# Reading a nanobody's interface with Cas2

The nanobody covered a largely helical surface of the CRISPR-associated endoribonuclease Cas2 from the TACK group. On this surface, acidic and basic side chains lay beside a few hydrophobic ones, offering both polar and nonpolar contacts.

Target sequence: MYTLVIYDIPDDGVRVKVSDLCKRFGLARIQKSAFLGDLSSSVRKELVAALRRVLGERDGNIQVFVICRADLSLRTVIGKPFHEYISEAGDLFV

Starting nanobody: QVQLVESGGGLVQAGGSLRLSCAASGSVSIIRGMGWYRQAPGKQRELVAAIHYSGGPYYADSVKGRFTLSRDNAKNTVYLQMNSLKPEDTAVYYCNVLISGEYWGQGTQVTVSS

Predicted starting complex, target first:
């Protein structure tokens, strides 16, 4: 299952910590504040717990979606690709 | 409780190579991954490379193609092979583990001379 993490966080320090967590869990950045990757349900729960601790009671919003492979394969990308979301597999995100 | 020991830093000429090691000890079974951060004087600490043990590696754009992570599970050690080093890679390099708490090593200095 693919995990999509999107967020809107005003504090630069908290925002960097959130993006670092997403990177460390193996998610690829697909927009300035959006990350996508293939996670098991147990790893996704671990990520959600870590994101909750980083945000705490600070201003901001984090949303986590589960997307099956079939629905993700129907995604259309319009415009210039965001460099970081191009995985080492290369073709999954274009 | 986890302890982390970095090693392999030093002084190297631009274009040279170094291999950093991060050895974990203690309750190593709870470790889900390892990451490398670096901090240059007067700069914020930045994520350079990381690996989740259930996933593939991450590399910052500034080091992609030059730095390579590898791990030795038997030794609970992660390596950062740094090739084609540039003066802007000069920093203290810290390793950190991906678990419920924050565990950091002491840091190892990397200095790249021109």
């Amino acid at each position: 299952m693919y995990t999509l993490v999107i967020y809107d966080i005003p504090d630069d320090g908290v925002r960097v910590k959130v993006s670092d967590l997403c990177k460390r869990f193996g998610l690829a950045r697909i927009q300035k504040s959006a990350f996508l990757g293939d996670l098991s349900s147990s790893v996704r729960k671990e990520l959600v717990a870590a994101l909750r601790r980083v945000l705490g009671e600070r201003d901001g919003n984090i949303q986590v979606f589960v997307i099956c492979r079939a629905d993700l394969s129907l995604r259309t990308v319009i415009g210039k690709p965001f460099h970081e979301y191009i995985s080492e597999a290369g073709d999954l995100f274009v | 409780q986890v302890q982390l020991v970095e090693s392999g830093g030093g002084l190297v000429q631009a274009g040279g190579s170094l291999r950093l090691s991060c050895a974990a000890s203690g309750s190593v079974s709870i470790i889900r991954g390892m990451g490398w951060y670096r901090q240059a004087p007067g700069k914020q600490r930045e994520l350079v490379a990381a690996i989740h043990y259930s996933g593939g590696p991450y590399y910052a754009d500034s080091v992609k193609g030059r730095f390579t992570l590898s791990r030795d599970n038997a030794k609970n050690t992660v390596y950062l092979q740094m090739n084609s080093l540039k003066p802007e890679d000069t920093a203290v390099y810290y390793c950190n583990v991906l678990i419920s708490g924050e565990y950091w090593g002491q840091g190892t200095q990397v200095t790249v001379s021109s």

Residues are numbered sequentially along each chain, not by an antibody convention. All structures were predicted, and every effect on binding was judged from those models rather than measured. Each variant was built on the best design so far, called the baseline, and compared with it.

## The binding loops around target Arg24

The first variant was Arg32→Trp/Val97→Ile. In CDR1, the first binding loop, Arg32 had formed a salt bridge with target Glu46, while Val97 in CDR3 had grazed target Arg24. The variant was predicted to bind far less avidly than the baseline. It could not be placed reliably on the target, so its contacts were unknown. Trading a charged partner of Glu46 for a bulky ring may have hurt, but the two edits were not separated.

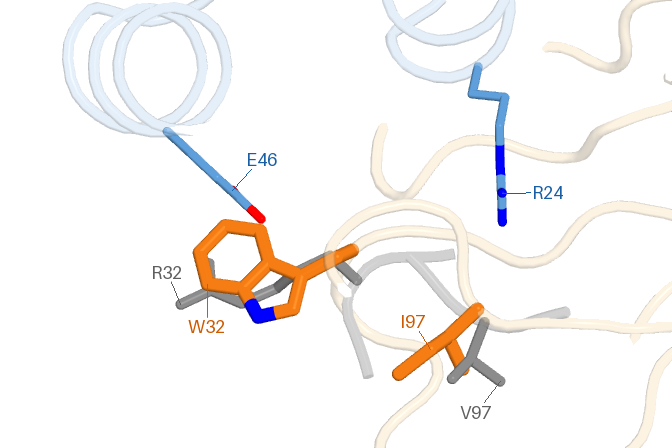
Arg32→Trp/Val97→Ile laid onto the baseline pose near target Arg24 and Glu46, with old side chains gray, new ones orange and target residues blue. Here and below, any dashes link polar atoms that lie close in one sampled model; some don't hold up in repeat predictions, and the text doesn't count them.

Ile51→Leu/Tyr58→Met altered CDR2, where Ile51 had brushed target Arg24 and Tyr58 had rested against target Lys23. When modeled, the pair appeared to impair binding severely, and no dependable complex emerged. An aromatic ring gives a lysine's hydrocarbon stem a flat surface to lie on, which a flexible methionine may not have supplied.

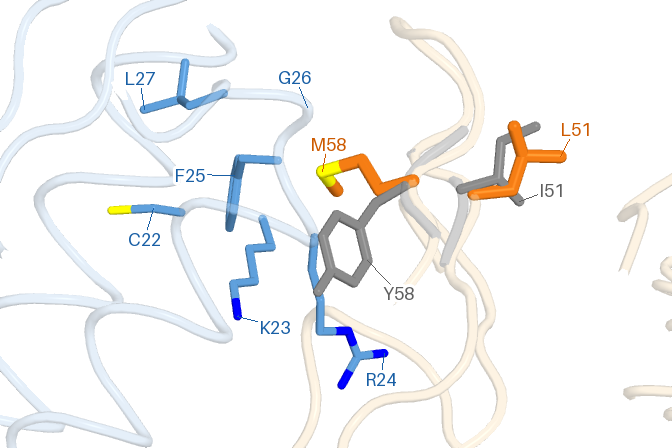
Ile51→Leu/Tyr58→Met laid onto the baseline pose beside target residues Cys22 to Leu27.

In Leu98→Ile/Ile99→Gly, the old leucine had contacted target Arg24 and Phe25, and the old isoleucine had just reached target Arg53. Had these edits been adopted, the target was expected to be held much more weakly. The binding geometry was uncertain. Branching closer to the backbone at 98, or extra flexibility at 99, could have unsettled CDR3.

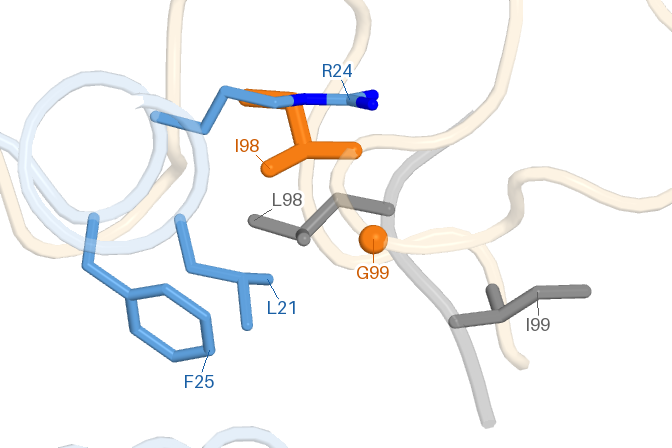
Leu98→Ile/Ile99→Gly superimposed on the baseline pose, with target Leu21, Arg24 and Phe25.

Gly35→Asp/Ser54→Val enlarged two small residues that had lightly touched target Arg24 and Val43, respectively. The pair appeared strongly detrimental to predicted binding and gave no trustworthy arrangement. Although aspartate can pair with arginine, either site may have lacked room for a larger side chain.

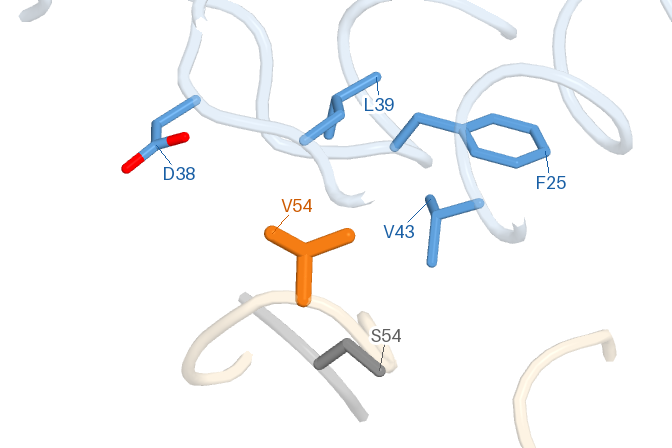
Ser54→Val, with target Phe25, Asp38, Leu39 and Val43.

## The loop margins and CDR1

Tyr53→Phe/Glu102→Asp changed two binder residues that had made no lasting contact with the target. This variant was predicted to be a stronger binder, and it replaced the starting design as the baseline. Neither new residue touched the target consistently, so the contacts did not explain the gain.

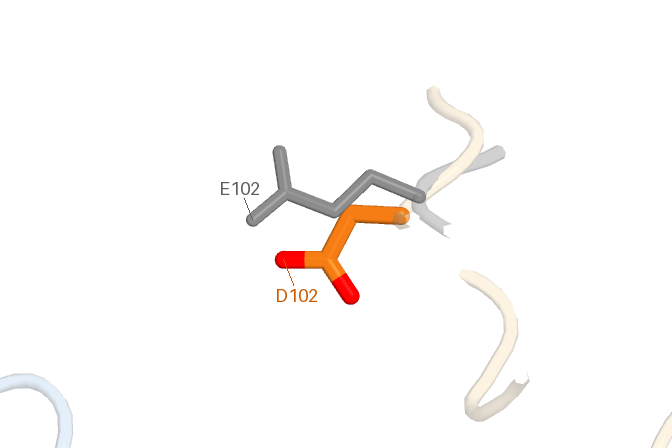
Glu102→Asp, with no target residue near enough to be drawn.

Next came Ser54→Leu/Ser100→Thr. Ser54 had skimmed target Val43, and Ser100 had lacked a regular partner. The variant was judged likely to bind much less avidly than the baseline, and its position on Cas2 was unresolved. A second loss involving a larger residue at 54 suggested crowding there, without proving it.

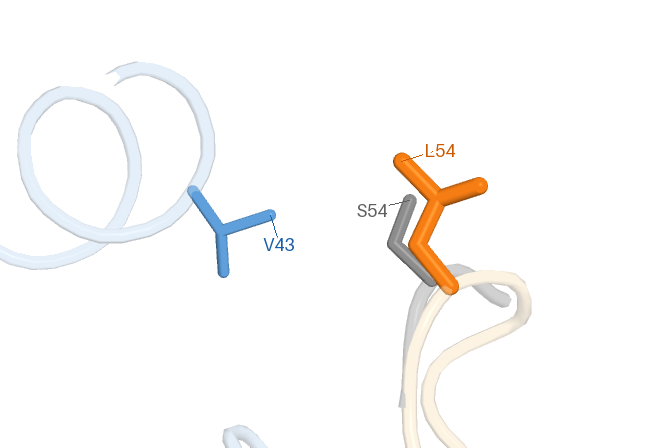
Ser54→Leu laid onto the baseline pose beside target Val43.

Ile30→Asn/Gly33→Thr fell within CDR1, where Ile30 had no stable contact and Gly33 had only grazed target Arg24. In the model, the pair appeared to enhance binding greatly, and both edits were carried forward. Asn30 remained unengaged, but Thr33 hydrogen-bonded to Arg24 and nestled against both it and target Phe25. Threonine's hydroxyl and methyl groups plausibly suited this half-polar, half-hydrophobic site, although that edit was not tested alone.

Other contacts with target Arg24 shifted too. Binder Asp102 gained a salt bridge to it, while binder Asn96 lost its backbone hydrogen bond and Leu98 no longer leaned on it.

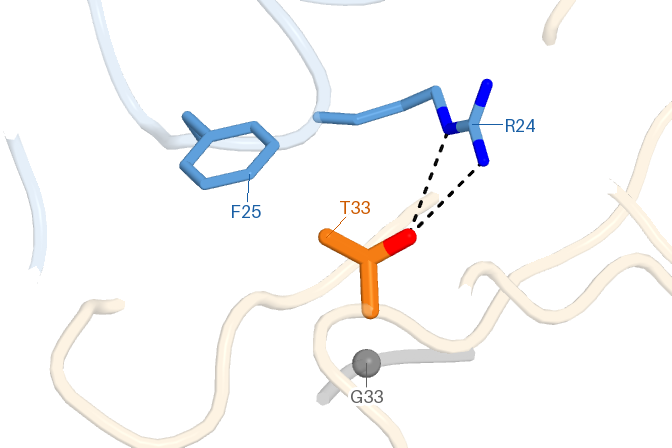
Gly33→Thr, with target Arg24 and Phe25.

## The basic side chains of the target

Ala50→Tyr/Tyr58→Trp added bulk where Ala50 had sat against target Arg24 and Tyr58 against target Lys23. With these edits, the predicted hold on the target was far weaker. No convincing complex was obtained, perhaps because one or both rings overfilled an already close fit.

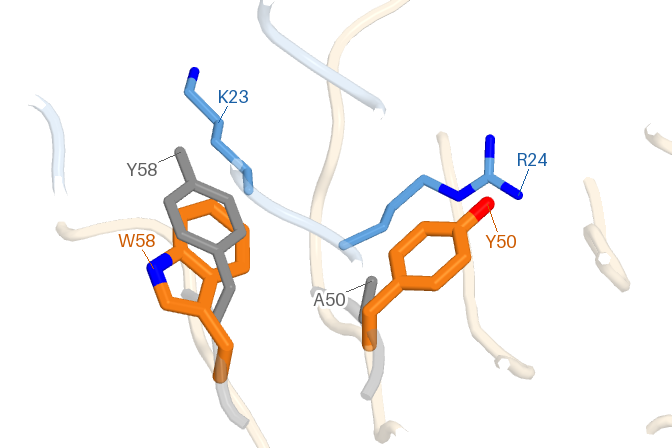
Ala50→Tyr/Tyr58→Trp, with target Lys23 and Arg24.

Thr33→Ile/Gly101→Tyr replaced the threonine engaging target Arg24 and Phe25, along with a glycine at the fringe of target Arg53. The pair appeared inconsequential for computed binding and was not kept. Ile33 preserved the packing without the hydrogen bond, and Tyr101 lay against target Arg53. Either that bond was dispensable or the added packing offset its loss.

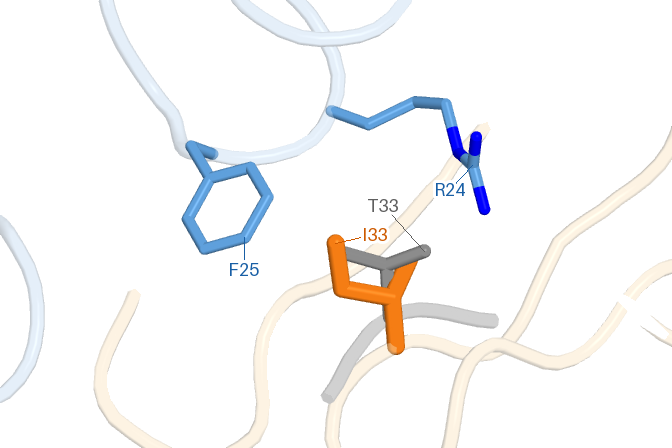
Thr33→Ile, with target Arg24 and Phe25.

In Pro57→Leu/Ser100→Tyr, the proline had no persistent contact, whereas Ser100 by now made a backbone hydrogen bond to target Arg53. The variant was modeled as a roughly equally effective binder, and the baseline stood. Leu57 found no partner and Tyr100 kept the bond, probably because a backbone interaction depends little on the side chain.

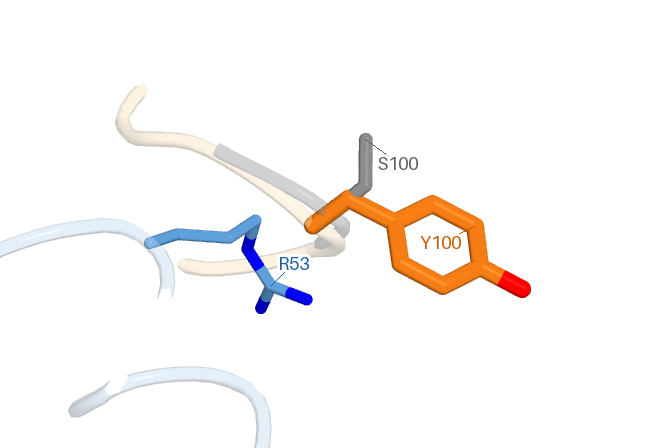
Ser100→Tyr, with target Arg53.

Ser54→Lys/Asp102→Glu lengthened both the serine bordering target Val43 and the aspartate paired with target Arg24. This variant was expected to bind less avidly than the baseline. Lys54 pressed against Val43 and Glu102 retained the salt bridge, so no missing contact explained the decline. A charge beside a hydrophobic valine, or a more flexible acid at 102, may have carried a cost.

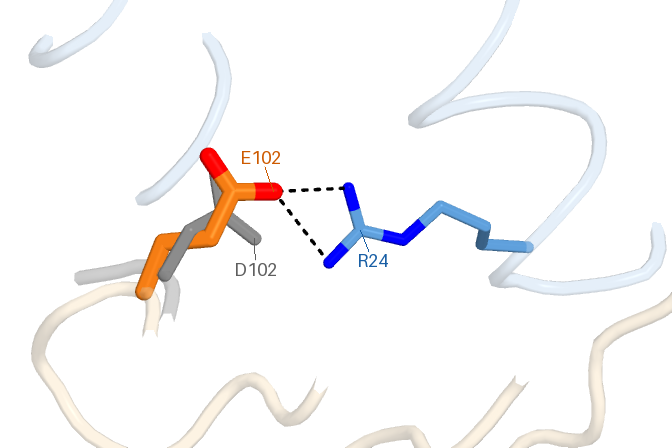
Asp102→Glu, with target Arg24.

Leu98→Tyr/Asp102→Asn changed the leucine resting on target Phe25 and the aspartate bridging to target Arg24. As modeled, it appeared to impair binding greatly. Tyr98 touched target Phe25 and Ala50, and Asn102 made a hydrogen bond in place of the salt bridge. Binder Tyr37 gained a hydrogen bond to Arg24, but those from binder Thr33 to Arg24 and from binder His52 to target Glu46 disappeared. The lost charge, or displacement by the larger ring, probably outweighed the new contacts.

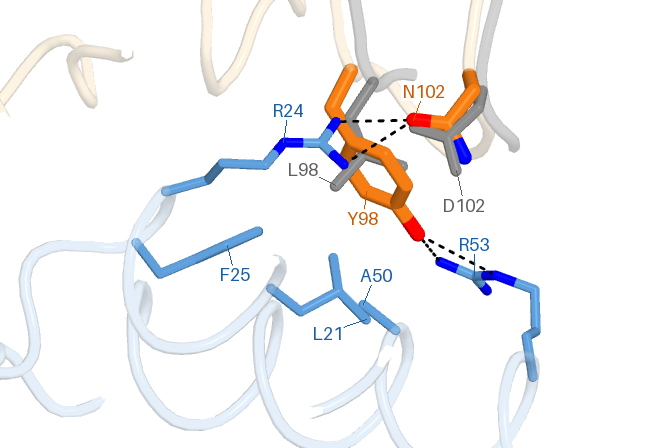
Leu98→Tyr/Asp102→Asn, with target Leu21, Arg24, Phe25, Ala50 and Arg53.

Ala50→Gly/Val97→Ala trimmed two binder residues beside target Arg24, the first in firm contact and the second in marginal contact. Had it been adopted, Cas2 was predicted to be held far more weakly. The nanobody could not be positioned with confidence. Removing the alanine's methyl group may have left Arg24 unsupported, or the smaller residue at 97 may have loosened the base of CDR3.

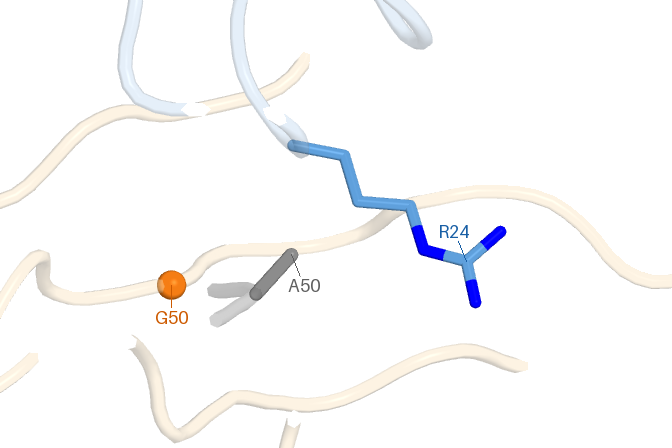
Ala50→Gly in the binder, with target Arg24.

## Target Glu46 and the neighboring surface

In Arg32→Leu/Ser100→Thr, the old arginine had lain against target Glu46, by this stage without a salt bridge, and the serine had made the backbone bond to target Arg53. The edits appeared to matter little for predicted binding and were not retained. Leu32 contacted target Phe25 and Glu46, Thr100 kept the backbone bond, and binder His52 lost its hydrogen bond to Glu46. Extra packing may have balanced that loss. The tolerance of Thr100 also pointed to Leu54 as the likelier problem in Ser54→Leu/Ser100→Thr.

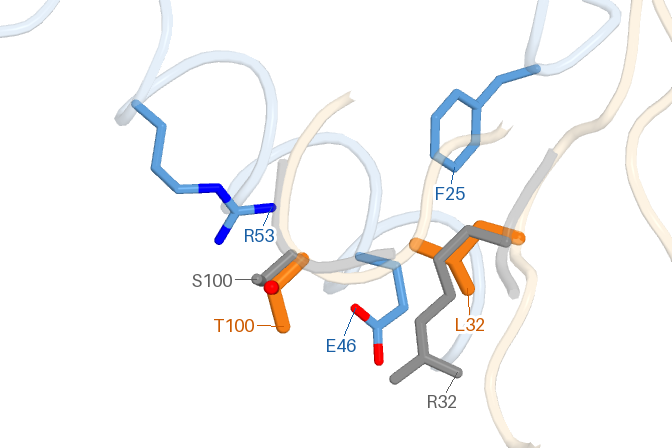
Arg32→Leu/Ser100→Thr, with target Phe25, Glu46 and Arg53.

Arg32→Leu/Tyr58→Thr repeated the edit beside target Glu46 and shortened the residue lying on target Lys23. This variant was computed to be a much weaker binder. Leu32 made the same contacts as before, but Thr58 scarcely reached target Lys23 and Arg24. Because Leu32 had just been tolerated, losing the tyrosine was the probable cause.

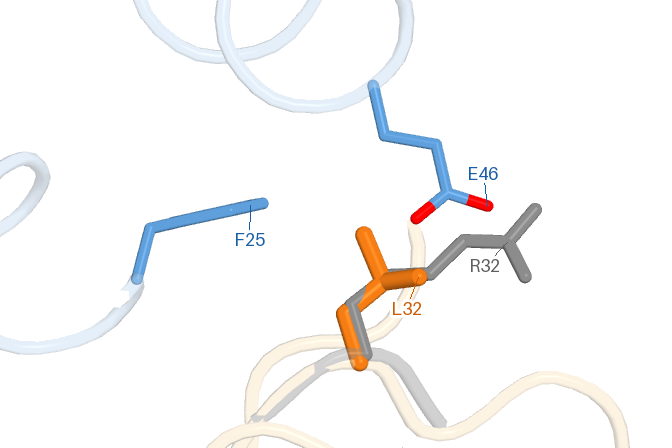
Arg32→Leu, with target Phe25 and Glu46.

Ser54→Lys/Asn96→Ser replaced the serine near target Val43 and an asparagine hydrogen-bonded to target Arg24. The variant was predicted to bind less avidly than the baseline. Lys54 again met Val43, while Ser96 lost the bond and only brushed Arg24. Serine was probably too short, though Lys54 had now featured in two declines and may have contributed.

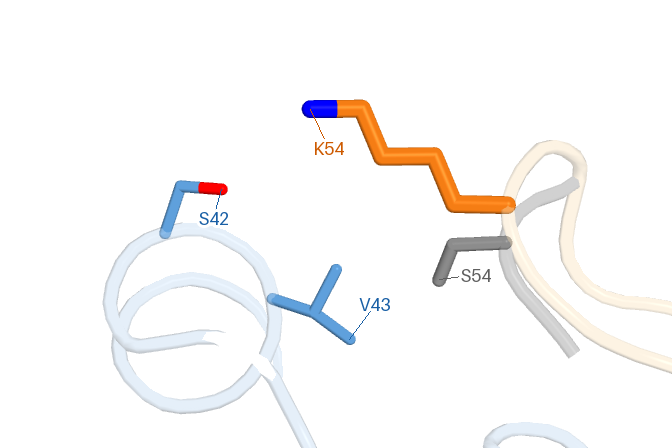
Ser54→Lys, with target Ser42 and Val43.

Arg32→Lys/Phe53→Arg/Gly101→Glu spanned all three loops. Arg32 had rested on target Glu46, Phe53 had no consistent partner, and Gly101 had grazed target Arg53. The modeled combination appeared to enhance binding and became the baseline. Lys32 kept the packing, the binder's new Arg53 formed a salt bridge with Glu46, and Glu101 made no lasting contact. The new charge pair was a plausible source of the gain, but no variant isolated it.

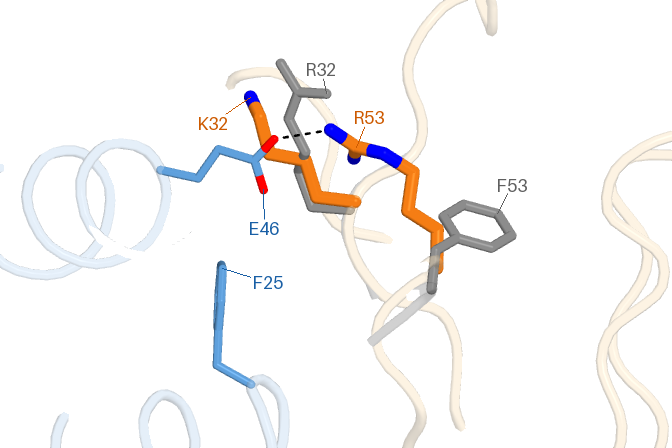
Arg32→Lys/Phe53→Arg, with target Phe25 and Glu46.

Arg53→Leu/Tyr58→Trp/Leu98→Ile changed binder residues that had engaged target Glu46, Lys23 and Phe25, respectively. With these edits in place, the target was expected to be held much more weakly. Trp58 touched target Lys23 and Glu88, and Ile98 touched target Arg24 and Phe25. However, Leu53 lost the salt bridge, and the hydrogen bonds from binder Thr33 to Arg24 and binder His52 to Glu46 vanished. Broader packing apparently could not replace these polar interactions.

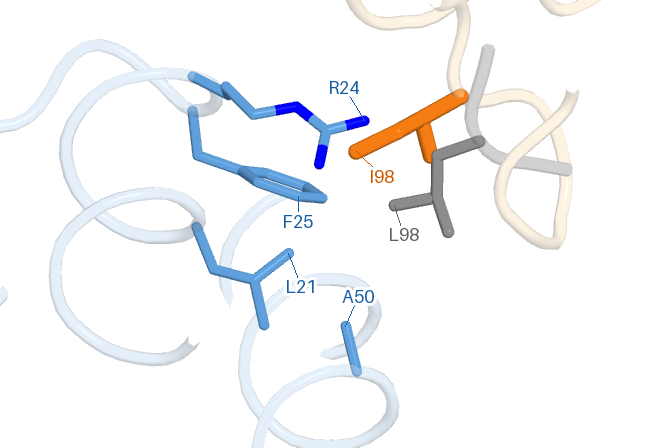
Leu98→Ile, with target Leu21, Arg24, Phe25 and Ala50.

## The whole interface

The best design carried Ile30→Asn/Arg32→Lys/Gly33→Thr/Tyr53→Arg/Gly101→Glu/Glu102→Asp. Its interface was modeled with confidence, and it was predicted to bind far better than the starting nanobody.

Final nanobody: QVQLVESGGGLVQAGGSLRLSCAASGSVSNIKTMGWYRQAPGKQRELVAAIHRSGGPYYADSVKGRFTLSRDNAKNTVYLQMNSLKPEDTAVYYCNVLISEDYWGQGTQVTVSS

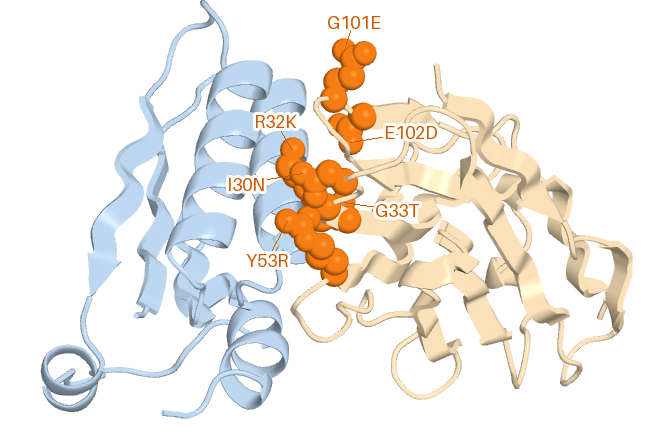
The final complex, with the target pale blue, the binder pale orange and side chains that differ from the start as orange spheres.

The predictions favored a binder that surrounded target Arg24 with well-fitted side chains: threonine at 33 and asparagine at 96 for hydrogen bonds, aspartate at 102 for a salt bridge, and alanine at 50 for close packing. Beside them, binder Thr33, His52 and Leu98 covered target Phe25, and binder Tyr58 supported target Lys23. Target Glu46 was best served by arginine at binder position 53, together with His52 and Lys32. The framework also took part, although it was never edited: Tyr37 bonded to target Asp20, Leu47 lay across target Asp20, Lys23 and Arg24, and Asp61 bonded to target Ser87.

Binder positions 57, 100 and 101 seemed tolerant, as did 32 toward leucine and 33 toward isoleucine. Because edits always came in combination, the cautions are inferences. The predictions favored keeping Tyr58 and Leu98, even over similar residues, and leaving Gly35, Ala50 and Val97 at their original sizes. They disfavored enlarging Ser54 or giving up the charged partners of target Arg24 and Glu46 in exchange for more packing.